The starting design was an antibody Fv modelled against the sulfur carrier protein ThiS from Idiomarina.

Target sequence: MQITVNGKPETVNNSLRLSEFFEHQQINTAAIAVAVNGVVIHRENWHEHRLNNDDSLTIIQAVAGG

Starting design: VH: EVQLVQSGAEVKKPGASVKVSCKASGYTFTRYSIHWVRQAPGQGLEWIGYIIIRNGETTYARKFQGRVTMTADTSTSTVYMELSSLRSEDTAVYYCARYDRRGGKLTAYWGQGTLVTVSS VL: DVQVTQSPSSLSASVGDRVTITCRSSQSDPLRAKFAVYSWYLHKPGKAPQLLIYEASNRASGVPDRFSGSGSGTDFTLTISSLQPEDFATYYCQQELFGIRTFGQGTKVEIK

All structures and binding effects here were computed, and none was tested by experiment. H: and L: mark the binder's heavy and light chains, each numbered sequentially; unprefixed residues belong to the target.

The heavy chain faced a target helix and its adjoining loop, from Arg43 to Glu48, with L:Arg101 also reaching Glu44. The light chain laid L:Leu31, L:Phe35 and L:Phe98 over a largely nonpolar strand surface around Ala33 and Ile60, while L:Val37 and L:Glu96 met His42.

Trial 1 made H:Asn55→Asp in CDR-H2, where the asparagine had no lasting target contact. The edit was predicted to be neutral and was not kept. Aspartate found no partner either, so its charge probably lay too far away to matter.

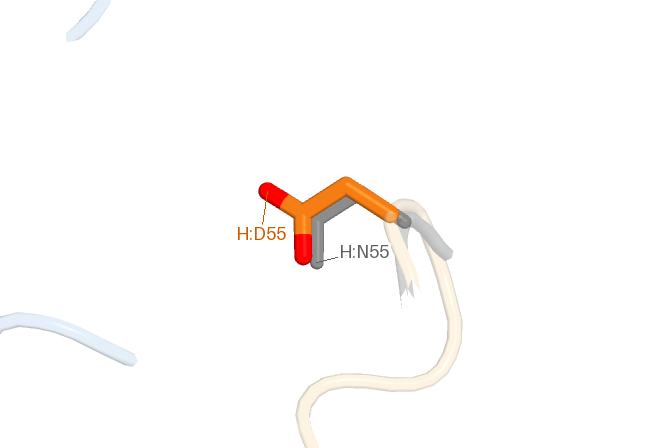
H:Asn55→Asp, with no target residue near enough to draw; close-ups show the old side chain gray, the new one orange and target residues blue. Only one of the repeated predictions is pictured each time, with dashes for its possible hydrogen bonds; some don't hold up in repeat predictions, and the text doesn't count them.

Trial 2, L:Arg32→His, replaced a CDR-L1 arginine that hydrogen-bonded to the Gln61 backbone and rested against Ala62 and Val63. Computed binding stayed about level, and the starting design remained the running best. Histidine touched only Ala62, and H:Ser33 stopped packing against Glu44, but a new salt bridge from H:Arg54 to Glu48 may have compensated.

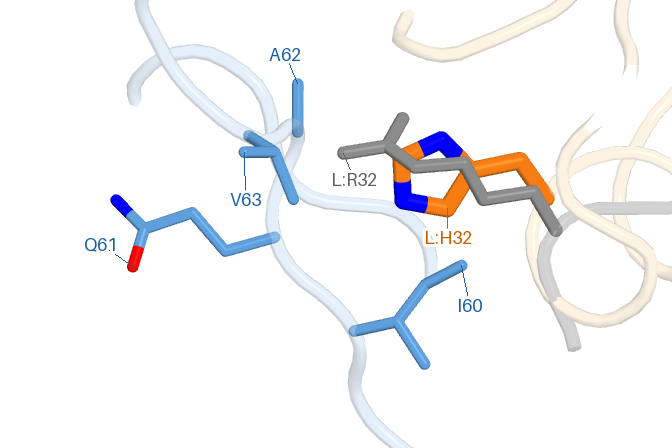
L:Arg32→His beside Ile60, Gln61, Ala62 and Val63.

Trial 3 combined H:Ser33→Ala/H:Thr107→Ser/L:Arg32→Tyr. The serine had hydrogen-bonded to Glu44, the threonine had no steady contact, and the arginine lay along Gln61 to Val63. The set scored about even with the running best and was dropped. Tyrosine covered Ile60 and Ala62 and hydrogen-bonded to the Val63 backbone, and H:Arg54 again bridged to Glu48, but alanine only grazed Glu44. Gains and losses may have cancelled.

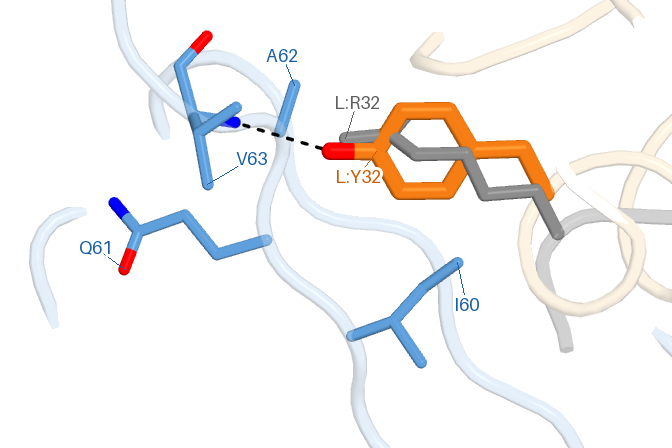
L:Arg32→Tyr with target residues Ile60 to Val63.

Trial 4 made H:Ser33→Thr/H:Ile52→Leu/L:Phe35→Ile. Both heavy-chain residues had touched Glu44, while the phenylalanine spanned Ala33, Val34, Ala35, Val40, Thr58 and Ile60. Computed binding went down sharply. No reliable pose emerged; losing the ring's broad cover was a plausible cause, but could not be separated from the changes beside Glu44.

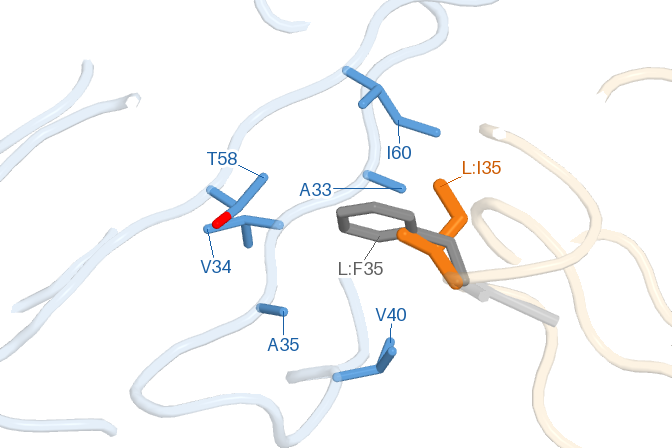
L:Phe35→Ile overlaid on the earlier pose, among Ala33, Val34, Ala35, Val40, Thr58 and Ile60.

Trial 5, H:Gly103→Arg/H:Lys105→Ala/L:Arg32→Tyr, changed two CDR-H3 residues without steady contacts and the arginine beside Gln61 to Val63. It scored above the starting design and became the running best. Tyrosine again met Ile60, Ala62 and the Val63 backbone, H:Arg54 paired with Glu48, and L:Phe98 lost touch with Gln61. Neither new CDR-H3 residue engaged the target. A ring tipped with a hydroxyl seemed suited to nonpolar side chains beside exposed backbone, but no single edit could be credited.

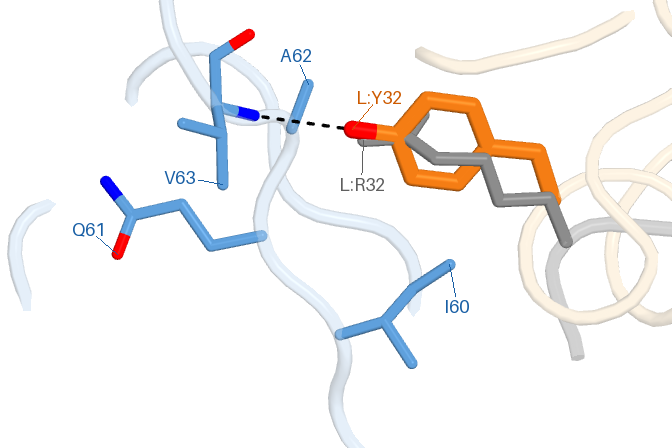
L:Arg32→Tyr near Ile60, Gln61, Ala62 and Val63.

Trial 6 tested L:Phe98→Ile in CDR-L3, where the ring lay against Ala31, Ile32, Ala33, Ile60 and Ala62. The edit was predicted to be deleterious. Isoleucine no longer reached Ala33 or Ile60, suggesting that it was too small for this patch. Heavy-chain contacts also shifted, including loss of the H:Arg54 bridge to Glu48.

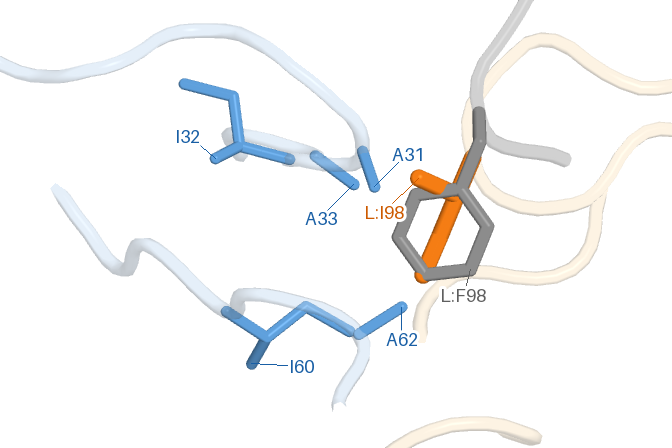
L:Phe98→Ile with Ala31, Ile32, Ala33, Ile60 and Ala62.

Trial 7 made H:Thr107→Ser alone, at a CDR-H3 position with no persistent target contact. Computed binding went up, and the edit was carried forward. Serine made no steady contact itself, but hydrogen bonds appeared from H:Ser33 to Glu44 and from H:Tyr99 to Asn45. Removing a methyl group may have let the loops settle against the helix.

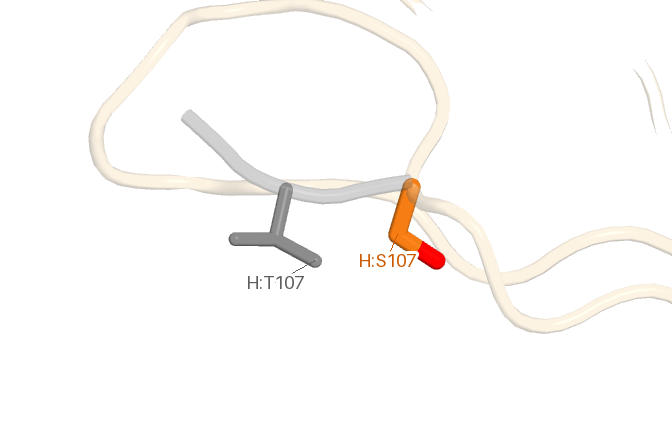
H:Thr107→Ser, with the old binder overlaid on the new pose and no target residue within drawing range.

Trial 8 isolated H:Ser33→Ala, at the CDR-H1 serine that hydrogen-bonded to Glu44. The variant scored below the running best. Alanine still touched Glu44 but offered its carboxylate no hydroxyl, the likely reason for the decline.

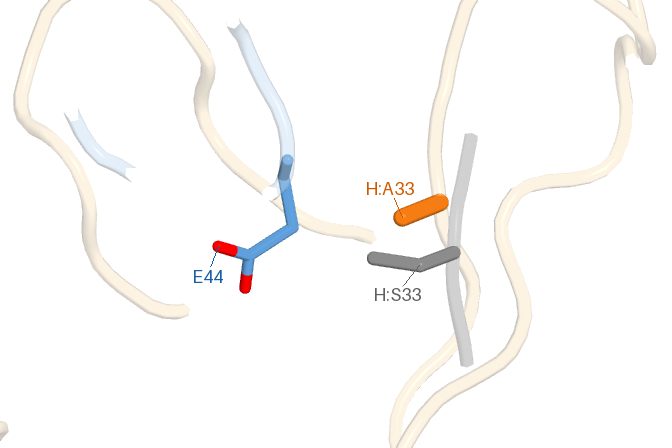
H:Ser33→Ala next to Glu44.

Trial 9 combined H:Arg101→Lys/L:Tyr32→Ser/L:Glu96→Ser. The arginine's backbone had hydrogen-bonded to Asn45, the tyrosine had met Ile60 and the Val63 backbone, and the glutamate had hydrogen-bonded to His42. The set was predicted to be strongly deleterious. The binder could not be placed with confidence, so contacts could not show which edit was responsible.

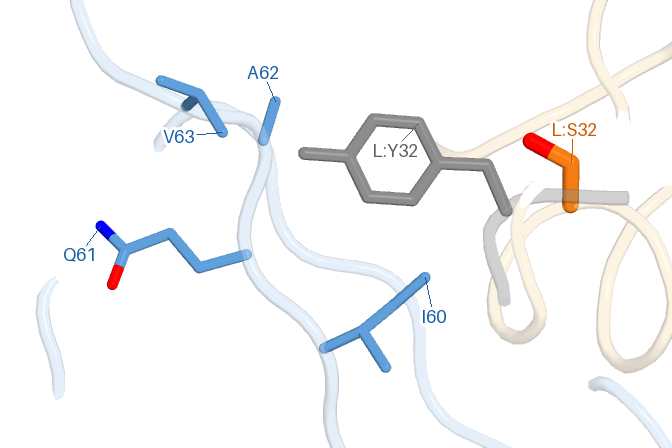
L:Tyr32→Ser superimposed on the earlier pose, beside Ile60 to Val63.

Trial 10, L:Val37→Phe, changed a CDR-L1 valine that sat against Val40 and His42. It was predicted to be beneficial and joined the running best. Phenylalanine kept the same partners and probably filled the space along this target loop more fully. Elsewhere, H:His35 gained packing against Glu44 and H:Arg101 against Asn45, while H:Ile52 lost its contact with Glu44.

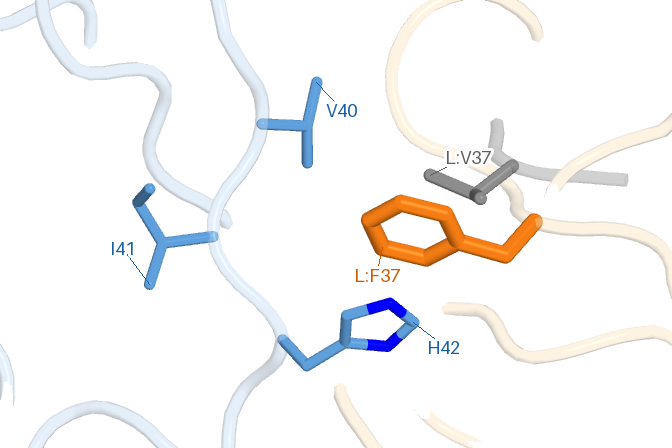
L:Val37→Phe alongside Val40, Ile41 and His42.

Trial 11 made L:Arg101→Asn, at the CDR-L3 arginine that formed a salt bridge with Glu44. Computed binding went down steeply. The short, neutral asparagine held no steady contact, and the hydrogen bond from H:Tyr99 to Asn45 also disappeared. Glu44, surrounded by binder residues, apparently needed a positive partner within reach.

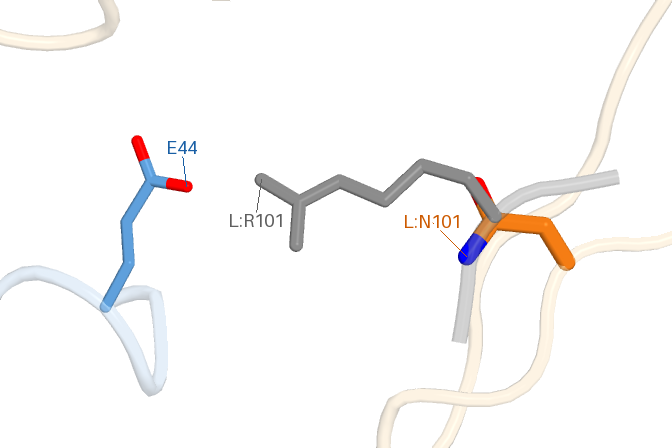
L:Arg101→Asn and the target's Glu44.

Trial 12 turned to the heavy chain with H:Arg101→Tyr. This arginine touched Asn45, hydrogen-bonded to it through its own backbone, and formed a salt bridge with Glu48. The edit was predicted to be neutral and was left behind. Only the backbone bond remained, suggesting that the side-chain contacts added little, perhaps because H:Arg54 could also pair with Glu48.

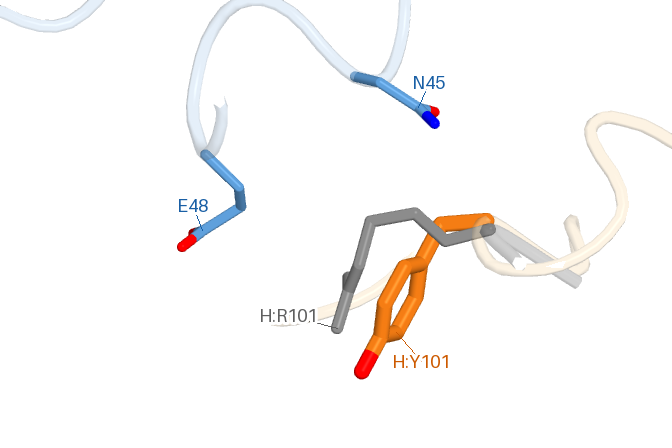
H:Arg101→Tyr with Asn45 and Glu48.

Trial 13 tested L:Glu96→Phe in CDR-L3, where the glutamate both leaned on His42 and hydrogen-bonded to it. The variant scored far below the running best. With no dependable pose, the cause was uncertain: phenylalanine could not supply that hydrogen bond and might also have crowded the site.

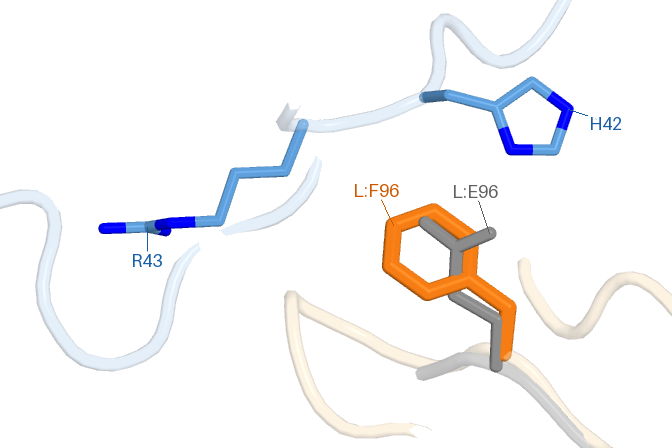
L:Glu96→Phe overlaid on the earlier pose, near His42 and Arg43.

Trial 14, L:Arg101→Glu, revisited the salt-bridge partner of Glu44. It was predicted to be highly deleterious, and the model gave no trustworthy placement. Repulsion between carboxylates may have contributed, although the asparagine result suggested that losing the arginine was costly in itself.

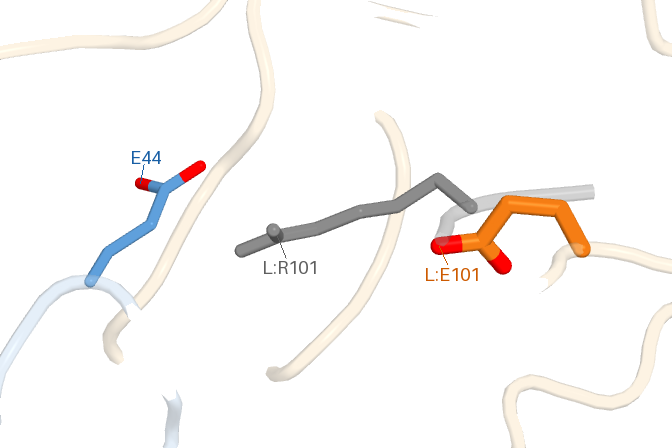
L:Arg101→Glu shown with Glu44.

Trial 15 made L:Phe37→Met, at the ring lying against Val40 and His42. Computed binding went down. Methionine kept both partners, but Glu44 lost its hydrogen bond from H:Ser33 and its packing with H:His35, and lay near the like charge of L:Glu96. A large, rigid ring may have supported the neighbouring polar contacts better than flexible methionine or small valine.

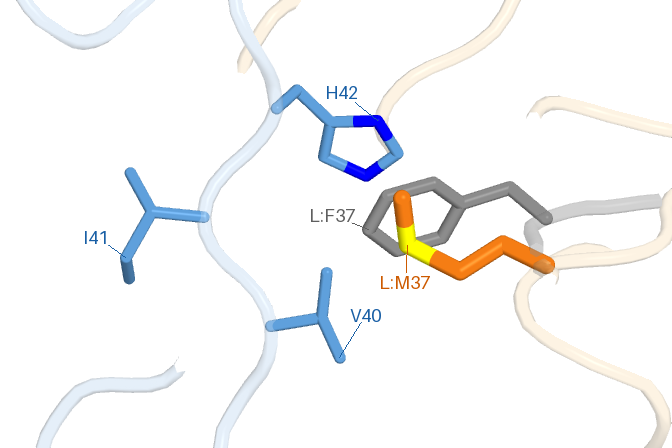
L:Phe37→Met beside Val40, Ile41 and His42.

Trial 16 isolated L:Glu96→Ser, at the glutamate hydrogen-bonded to His42. It scored far below the running best and yielded no reliable pose. This edit alone could therefore have accounted for trial 9. Since a small polar residue and a bulky aromatic both fared badly, the carboxylate and its reach probably mattered.

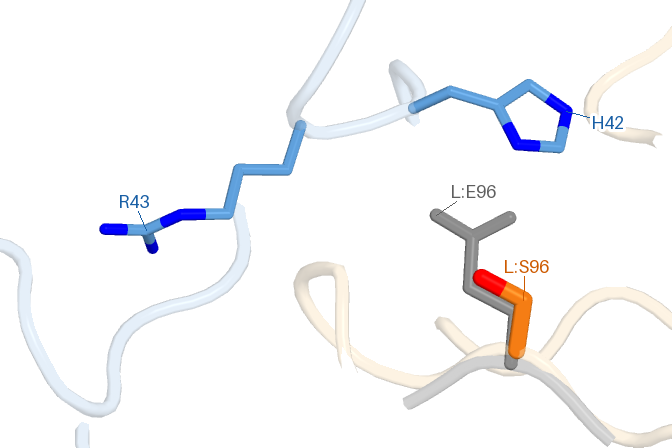
L:Glu96→Ser superimposed on the earlier pose, with His42 and Arg43.

The best design overall came from trial 10 and carried H:Gly103→Arg/H:Lys105→Ala/H:Thr107→Ser/L:Arg32→Tyr/L:Val37→Phe. In predicted binding it scored far above the start, with a confidently modelled interface.

Final design: VH: EVQLVQSGAEVKKPGASVKVSCKASGYTFTRYSIHWVRQAPGQGLEWIGYIIIRNGETTYARKFQGRVTMTADTSTSTVYMELSSLRSEDTAVYYCARYDRRRGALSAYWGQGTLVTVSS VL: DVQVTQSPSSLSASVGDRVTITCRSSQSDPLYAKFAFYSWYLHKPGKAPQLLIYEASNRASGVPDRFSGSGSGTDFTLTISSLQPEDFATYYCQQELFGIRTFGQGTKVEIK

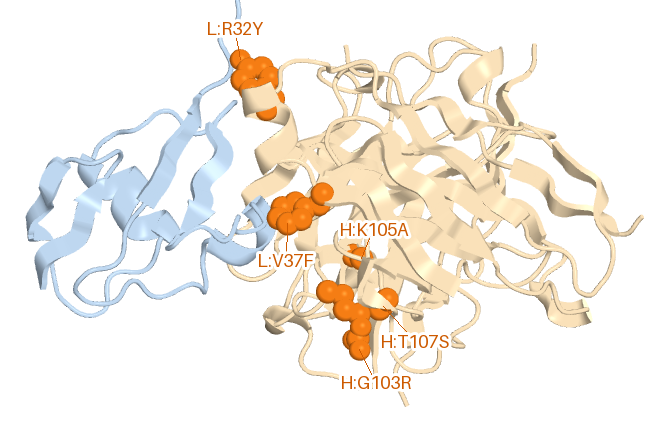
The whole final complex, with the target pale blue, the binder pale orange and side chains that differ from the start as orange spheres.

The predictions favored a binder that gave Glu44 and His42 specific polar partners. For Glu44, these were the long, positive L:Arg101 and the hydroxyl of H:Ser33, alongside H:His35. For His42, they were the carboxylate of L:Glu96 and, in the final model, L:Glu55. On the neighbouring surface, the predictions favored aromatic rings: L:Phe37 against Val40 and His42, and L:Phe98 across Ala33 and Ile60. L:Phe35 and L:Tyr32 fitted that pattern, though neither was tested alone.

Serine was favored over threonine at H:107, apparently through an indirect effect, while H:55 and H:101 tolerated the single edits tried. The changes to avoid were removing or reversing the charge at L:101, replacing the glutamate at L:96, taking the hydroxyl from H:33, and trading the rings at L:37 or L:98 for aliphatic side chains.